Antibody Fv mutants against an RNA-binding protein

The target was an RNA-binding protein from unclassified Candidatus Omnitrophota, possibly one domain of it.

Target sequence: MKIVFMDNIKDVVNQVIEKISIKQPFDQGKIERIWRNVLNEQELKHTSIDGISEGNLSVIVDSPAWLYQMKIKKNRILERMTDELPDIKSIVFRIGKIK

Starting Fv, with each chain numbered sequentially: VH: EVQLQQSGPGLVKPSQTLSLTCAISGDSISSTLAIWNWIRQSPSRGLEWLGRTFTPSNLGNDYAVSVKSRITINPDTSKNQFSLQLNSVTPEDTAVYYCARFDLLTTGGNEGFGIAVWGQGTMVTVSS VL: QAVVTQPASVSGSPGQSITISCTGTSSNIRYDDISSWYQQHPGKAPKLIIYEGSNRPSGISYRFSGSKSGNTASLTISGLQAEDEANYYCSSLDEEISFGGGTKVTVL

Co-folded model of the target and the binder:
């Protein structure tokens, strides 16, 4: 009985460790530094990092014209960002106010 | 309600310049943000995007790498038109040419981009 | 080289459902929400039927649905009808707009 529980406990602990590792808080300062390195000045002026959730980087864009511009560049931007941020799976752009 | 009407010659000789015009009705090229495209279609290459221009934001033009050295797209706000020029044509440029508008769509509350408005198409043959 | 690929033809009987696949040769379609589908009848310009993966423009029948999984977008036509016989093109948006080679749908 106790030997069987020890094996099951190891499996549960490993699953919890994996879940904790996956959900580790993302360093927004690092994301913003890399964002500034990947984009040009006009792109930076018209975008703002809103956050990240489940590998989706949320980005605010200040106009429909810039929404289109960023969407057509998304794959190139994503490739350059994942070189240093492998946990990012996609970028989601939404129109809003830039701070 | 936006309509695109194309005009231009259907026959062009090799080494000459292909010139097409797309007239816009039901909207103004200068008063609405839009992305104006040229696309062509041939049996050998299928649908092929050639390039785009932006109005009124003046964000410049983007051209397909395959034609970048030969293509120019120009808006003409005074005539509510935009044009295609393709230099040094060969028989490989024979195709139906379409102008098209790439729009932000909001059907059913779902925002997104698509090419919802197309011109009627112009068959252009490049032959001696 | 082709950026997206489609089957050359798909056929079905009236009332059935068919699915057309569109697979990217890179990451250009995998997590991209801007993939689109166009229907083209002979002698006519393409008509947008699905934009950004799964959205239908106004006036497009609910029989058309789009989805994505991995690097593959899919167009499903349910309740197949004679007027659905046409060529169907997928597209992806990166720096350029790329179209698939087209799929001829035949209604038997």
């Amino acid at each position: 009985m106790k030997i069987v529980f020890m094996d099951n406990i190891k499996d549960v602990v490993n699953q919890v460790i994996e879940k904790i590792s996956i959900k580790q808080p993302f360093d927004q300062g690092k994301i913003e530094r890399i964002w500034r390195n990947v984009l040009n000045e006009q792109e930076l002026k018209h975008t703002s990092i809103d956050g990240i959730s489940e590998g989706n980087l949320s980005v605010i864009v200040d106009s429909p014209a810039w929404l289109y511009q960023m969407k057509i560049k998304k794959n190139r931007i994503l490739e350059r960002m994942t070189d240093e941020l492998p946990d990012i799976k996609s970028i989601v752009f939404r129109i809003g106010k830039i701070k | 309600e936006v309509q695109l009407q194309q005009s231009g010659p259907g026959l062009v000789k090799p080494s000459q310049t292909l010139s097409l015009t797309c007239a816009i009705s039901g909207d103004s090229i200068s008063s609405t943000l839009a992305i104006w495209n040229w696309i062509r279609q041939s049996p050998s290459r299928g649908l092929e995007w050639l390039g785009r221009t932006f109005t009124p934001s003046n964000l410049g033009n983007d051209y397909a790498v395959s034609v970048k050295s030969r293509i120019t797209i120009n808006p003409d706000t005074s005539k509510n038109q935009f044009s295609l020029q393709l230099n040094s044509v060969t028989p490989e440029d024979t195709a139906v040419y379409y102008c098209a508008r790439f729009d932000l769509l909001t059907t059913g509350g779902n925002e997104g981009f698509g090419i919802a408005v197309w011109g009627q198409g112009t068959m252009v043959t490049v032959s001696s | 080289q082709a950026v997206v690929t489609q089957p050359a033809s798909v056929s079905g009987s009236p009332g059935q459902s068919i699915t057309i696949s569109c697979t990217g040769t890179s990451s250009n379609i995998r997590y991209d929400d801007i993939s689109s589908w166009y229907q083209q009848h002979p002698g006519k310009a393409p008509k947008l039927i699905i934009y950004e993966g799964s959205n239908r423009p106004s006036g497009i029948s609910y029989r058309f649905s789009g989805s994505k999984s991995g690097n593959t977008a899919s167009l499903t036509i349910s309740g197949l009808q004679a007027e659905d016989e046409a060529n169907y093109y997928c597209s992806s948006l990166d720096e350029e707009i790329s179209f698939g080679g087209g799929t001829k749908v035949t209604v038997l």

Every structure and binding effect here came from a computer model's assessment of the interface, not from measurement.

1. The mutant with glutamate in place of VL Asp32 and glutamine in place of VL Glu52 had a predicted affinity below that of the starting design, which remained the current lead. Asp32 had formed a salt bridge with the target's Lys74, and Glu52 with its Lys71. Neither replacement kept a lasting contact, and the Fv shifted, losing the hold of VL Leu93 and Glu95 on target Ile72. Lost charge pairing was a likely cause, though the mutations' shares could not be separated.

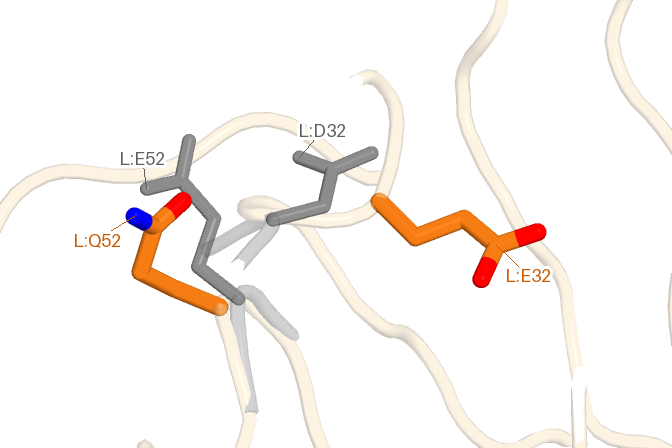
Glutamate at VL 32 and glutamine at VL 52, with the old binder laid onto the new pose, old side chains gray, new ones orange, and no target residue (blue in these close-ups) near enough to draw. Throughout, dashed lines are the polar contacts of just the one model drawn; the text counts only contacts that most of the models share.

2. In this binder, phenylalanine in place of VH Arg52 was predicted to reduce binding sharply. The CDR-H2 arginine had lain against the target's Tyr68 and hydrogen-bonded to it. A rigid phenyl ring cannot make that bond, which may have mattered, but the mutant could not be placed reliably enough to read its contacts.

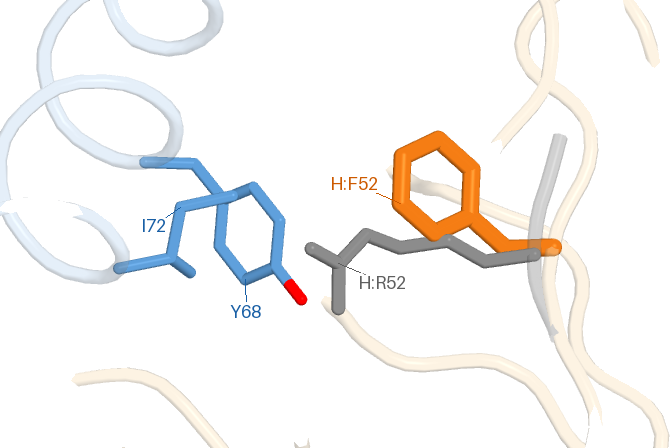
Phenylalanine at VH 52, laid onto the earlier design's pose, with target Tyr68 and Ile72.

3. With leucine in place of VH Ile35 and aspartate in place of VH Ser57, the binder underperformed the current lead in the model. Leu35 still met target Tyr68, while position 57 went from grazing target Ala65 to grazing His46 and Trp66. VH Thr32 gained a backbone hydrogen bond to target Ala65, but VH Phe54 left Tyr68 and VH Leu59 traded target Gln69 for Gln42. Either mutation could have unsettled CDR-H2.

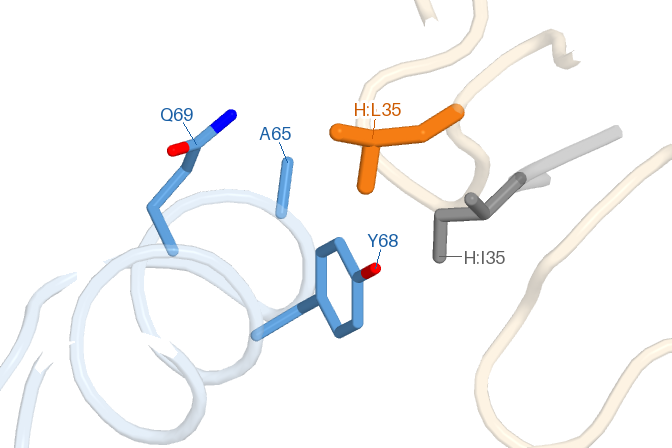
Leucine at VH 35 with target Ala65, Tyr68 and Gln69.

4. The computed effect of isoleucine in place of VL Glu95 was weaker target engagement. This CDR-L3 glutamate had made a salt bridge with the target's Arg76, rested against Lys73 and shared a backbone hydrogen bond with Ile72. Isoleucine merely leaned on Arg76, suggesting that a hydrocarbon was a poor substitute for an acid beside these basic residues.

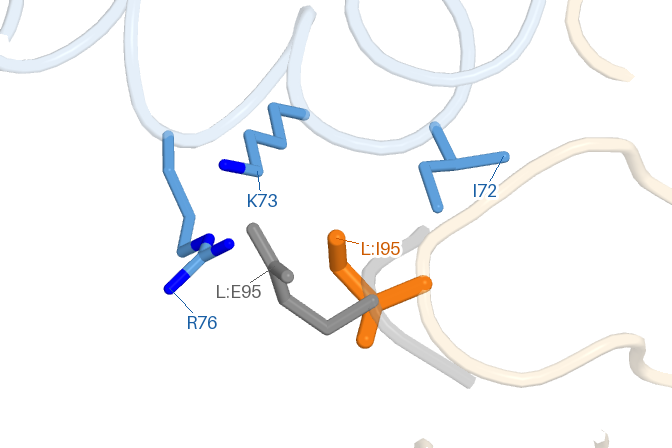
Isoleucine at VL 95 with target Ile72, Lys73 and Arg76.

5. The mutant with phenylalanine in place of VH Leu33 and leucine in place of VL Ile34 rose above the current lead in predicted affinity, and both mutations were carried forward. Phe33 in CDR-H1 kept the contacts with target Pro64 and Ala65 and also reached Tyr68. Leu34 in CDR-L1 settled against target Lys71, whereas isoleucine had made no persistent contact. Fuller nonpolar coverage of the helix probably helped, but neither mutation was tested alone.

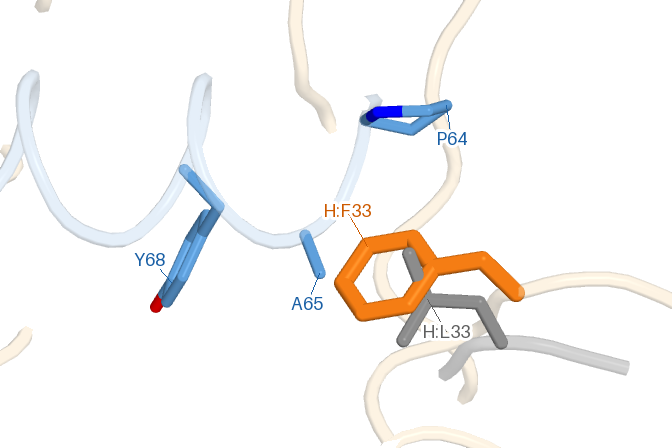
Phenylalanine at VH 33 with target Pro64, Ala65 and Tyr68.

6. Serine in place of VH Leu59, together with glutamine in place of VL Glu95, reduced predicted binding. Serine hydrogen-bonded to the target's Gln69 but gave up leucine's packing against Ala65 and Gln69. Glutamine still touched target Arg76, without the salt bridge or the backbone bond to Ile72. VH Phe33 also slipped off Ala65, and VL Leu93 off Ile72. The new hydrogen bond apparently did not repay those losses.

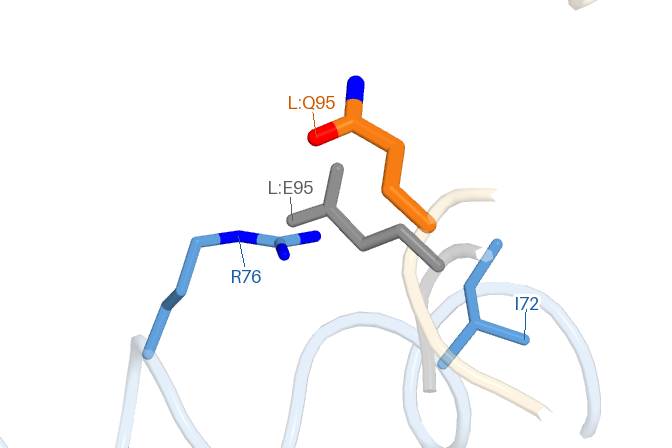
Glutamine at VL 95 with target Ile72 and Arg76.

7. With tyrosine in place of VH Glu111 and valine in place of VL Leu93, the binder outperformed the current lead by a wide predicted margin and replaced it. Glu111 in CDR-H3 had only brushed the target. Tyrosine lay against target Leu67 and the strand residue Ile95 and hydrogen-bonded to the Ile95 backbone, a sensible fit for a nonpolar patch with an available backbone partner. The smaller Val93 kept target Ile72 but released Tyr68, which VL Leu34 now reached, and VL Asp33 closed onto target Lys71 and Lys74. The gain belonged to the pair of mutations.

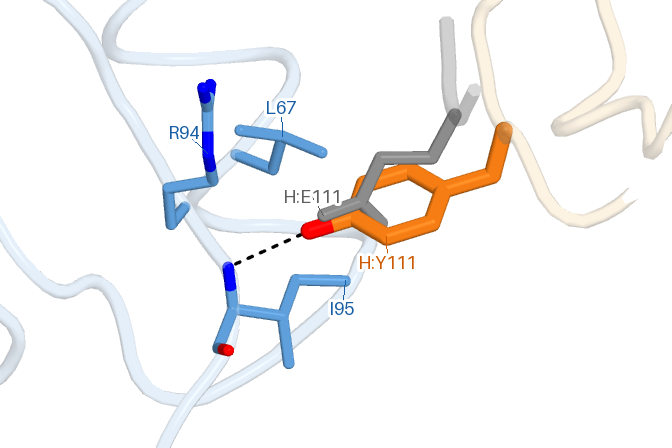
Tyrosine at VH 111 with target Leu67, Arg94 and Ile95.

8. The effect of asparagine in place of VL Asp33 and lysine in place of VL Glu52 was a large drop in predicted engagement. Asp33 had been salt-bridged to the target's Lys74 and Glu52 to its Lys71. The Fv now adopted another orientation, in which the new residues only skimmed target Tyr68. Neutralizing one acid and reversing the other presumably spoiled the match to this positive surface.

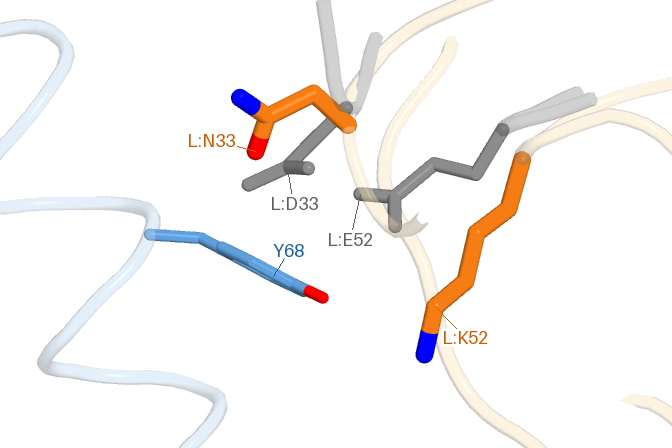
Asparagine at VL 33 and lysine at VL 52, with the old binder laid onto the new pose and target Tyr68 drawn.

9. The mutant with valine in place of VH Ile35 stayed about level with the current lead in predicted affinity and was not kept. Valine retained the contact with target Tyr68, while VH Phe33 picked up Tyr68 and VH Leu59 picked up Trp66. Isoleucine's extra carbon seemed dispensable here.

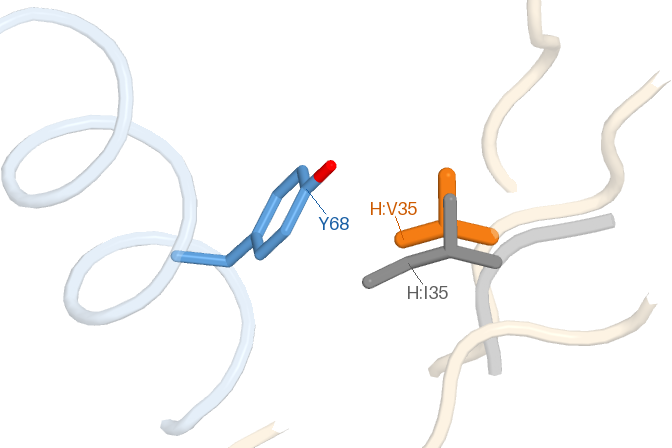
Valine at VH 35 with target Tyr68.

10. Leucine in place of VL Tyr31 was predicted to cut binding heavily. Tyr31 in CDR-L1 had rested against the target's Leu78 and made a backbone hydrogen bond to Lys74, and leucine maintained neither. VL Asp33 lost its packing against Lys74 and VL Leu34 left target Tyr68, although VL Arg30 found target Asn75 and Asp33 paired with Lys71. Leucine may have lacked the reach to anchor the loop.

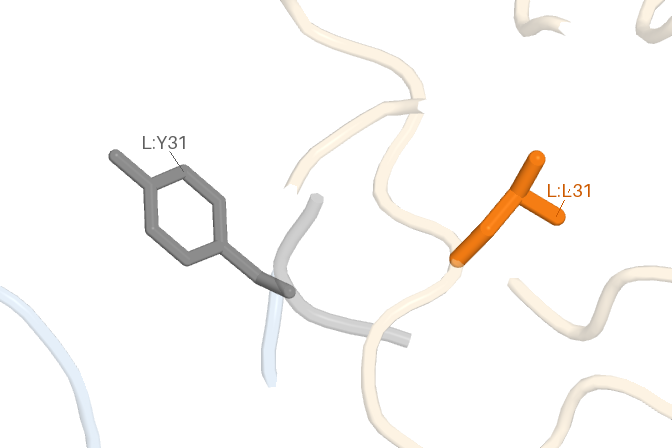
Leucine at VL 31, with the old binder laid onto the new pose and no target residue near enough to draw.

11. With leucine in place of VH Phe102, the binder outperformed the current lead in the prediction, and this mutation was carried forward. Both side chains contacted the target's Tyr68 from CDR-H3, so the visible gains lay elsewhere: VH Phe54 reached target Gln69, and VH Leu59 reached Ala65 and Trp66. A smaller residue beside Tyr68 may have let CDR-H2 seat more closely.

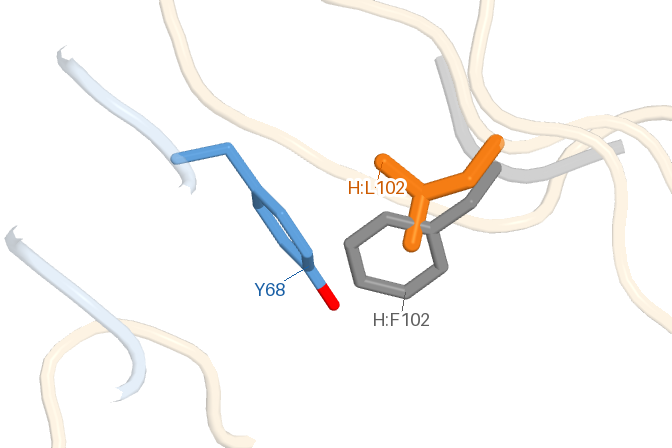
Leucine at VH 102 with target Tyr68.

12. Phenylalanine back in place of VH Leu102, combined with glutamine in place of VL Glu95, lowered computed engagement. Phe102 still met target Tyr68, and Gln95 kept the backbone bond to target Ile72 but lost the Arg76 salt bridge. VH Phe54 left target Gln69, VH Phe113 left Lys71, and VL Asp94 left Asn75. Both mutations plausibly contributed, since one undid the previous gain and the other removed a charge.

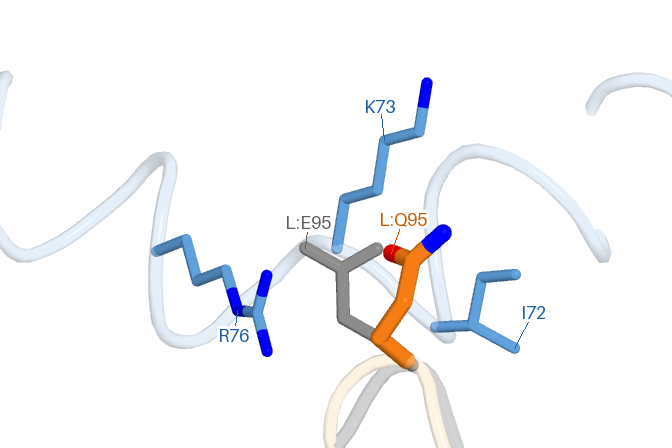
Glutamine at VL 95 with target Ile72, Lys73 and Arg76.

13. The mutant with methionine in place of VL Val93 sank far below the current lead in predicted affinity. Valine had fitted against the target's Ile72, whereas the longer methionine went to Tyr68. VL Asp33 lost its packing against target Lys71 and Lys74, and VH Phe113 came off Pro64. Extra length here probably crowded the interface.

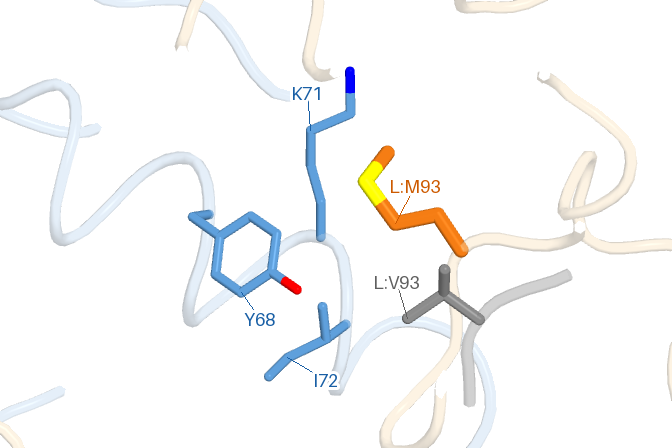
Methionine at VL 93 with target Tyr68, Lys71 and Ile72.

14. In this binder, arginine in place of VL Tyr31 left predicted binding about the same and was not adopted. Arginine preserved the backbone bond to target Lys74 and the contact with Leu78, adding a hydrogen bond to Asn75 and a salt bridge with Glu79. VL Asp94 also hydrogen-bonded to Asn75. A long side chain with a polar tip thus seemed able to stand in for the ring, though the contacts did not explain why the added bonds brought no gain.

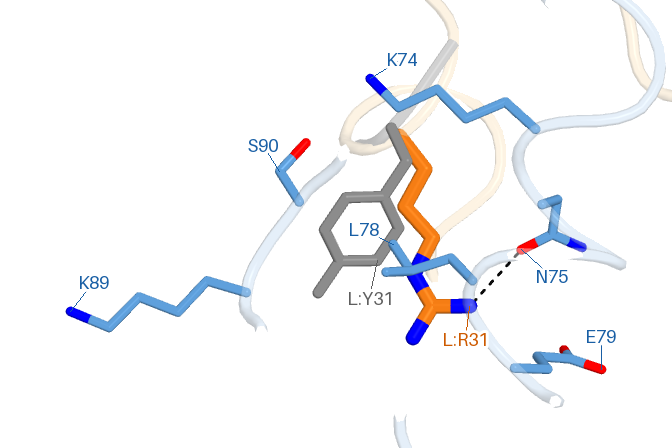
Arginine at VL 31 with target Lys74, Asn75, Leu78 and Glu79.

15. With phenylalanine in place of both VH Tyr111 and VL Val93, the binder was predicted to underperform the current lead badly. Phe111, lacking the hydroxyl, kept target Leu67 but lost Ile95 and its backbone hydrogen bond. Phe93 touched target Tyr68 as well as Ile72. The Fv moved, taking VH Leu104 and Phe113 off target Pro64 and VH Phe54 off Gln69. Since methionine alone at VL 93 had been costly, the missing hydroxyl could not be assumed to be the cause.

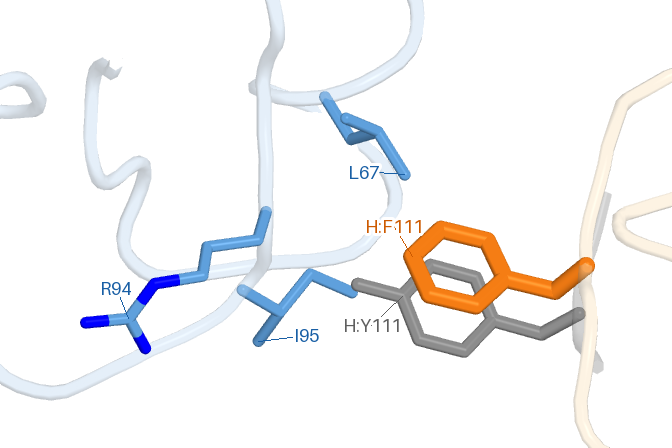
Phenylalanine at VH 111 with target Leu67, Arg94 and Ile95.

16. The modelled effect of leucine in place of VH Tyr111 and valine in place of VL Tyr31 was reduced engagement. Neither replacement stayed on the target, so the hold on its Leu67 and Ile95 went, along with that on Lys74 and Leu78. VL Asp33 also lost its packing against the target's lysines, and VH Phe113 left Pro64. These shorter, nonpolar side chains probably could not span the gaps the tyrosines had bridged.

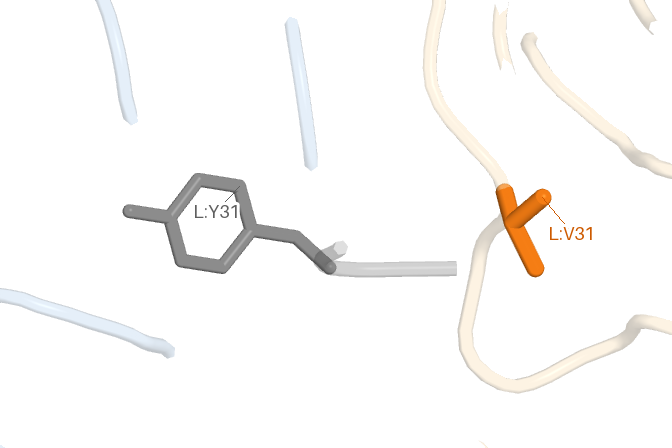
Valine at VL 31, with the old binder laid onto the new pose and no target residue near enough to draw.

17. The mutant with glutamine in place of VL Glu52 fell below the current lead in predicted affinity. The salt bridge from CDR-L2 to the target's Lys71 vanished, and VL Asp33 paired with that lysine instead. VH Arg52 also lost its packing against target Tyr68, and VH Tyr111 its hydrogen bond to the Ile95 backbone. Because glutamine is nearly glutamate's size, this single mutation pointed to the charge as what mattered.

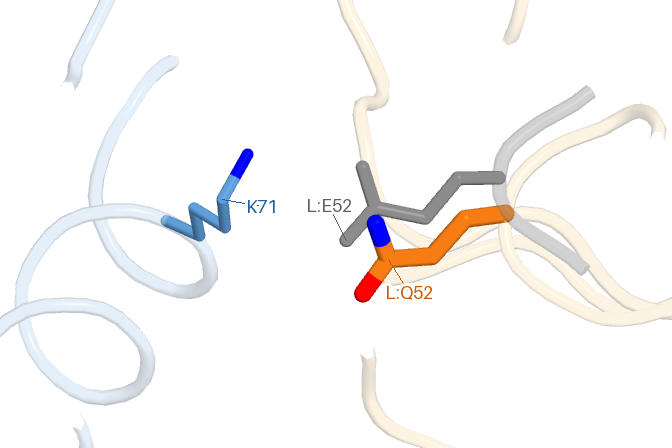
Glutamine at VL 52 with target Lys71.

The best design overall was mutant 11, predicted to bind far better than the start and with a confidently modelled interface. It carried VH Phe33, Leu102 and Tyr111, and VL Leu34 and Val93.

Final sequence: VH: EVQLQQSGPGLVKPSQTLSLTCAISGDSISSTFAIWNWIRQSPSRGLEWLGRTFTPSNLGNDYAVSVKSRITINPDTSKNQFSLQLNSVTPEDTAVYYCARLDLLTTGGNYGFGIAVWGQGTMVTVSS VL: QAVVTQPASVSGSPGQSITISCTGTSSNIRYDDLSSWYQQHPGKAPKLIIYEGSNRPSGISYRFSGSKSGNTASLTISGLQAEDEANYYCSSVDEEISFGGGTKVTVL

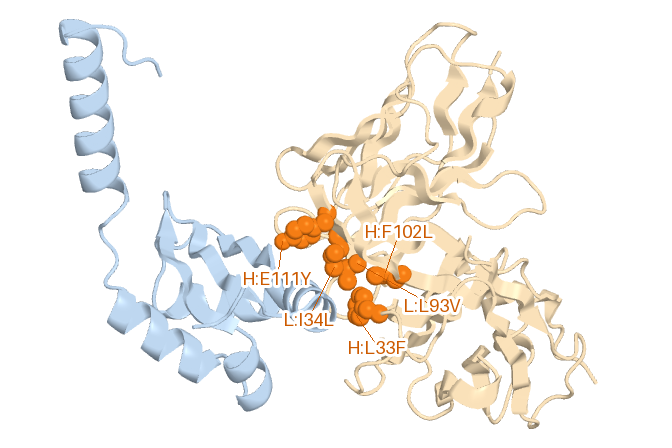
The whole final complex, with the target pale blue, the binder pale orange and the side chains that differ from the start as orange spheres.

The predictions favored a close, mostly nonpolar fit around the target's Tyr68 and its helical neighbors from Pro64 to Ile72. That meant leucine over phenylalanine at VH 102, isoleucine or valine at VH 35, and arginine over phenylalanine at VH 52, with VH Phe33, Phe54, Leu59 and Phe113 and VL Leu34 completing the cover. A compact valine at VL 93 suited target Ile72. Tyrosine at VH 111 extended the interface to target Leu67 and Ile95, though it was only ever changed alongside another residue.

On the target's basic side, the predictions favored acids at VL 52 for Lys71, VL 95 for Arg76 and probably VL 33 for Lys74, plus a long, polar-tipped tyrosine or arginine at VL 31 beside Leu78. They argued against neutralizing or reversing those acids, putting methionine or phenylalanine at VL 93, and using short aliphatic side chains at VL 31 or, less certainly, VH 111.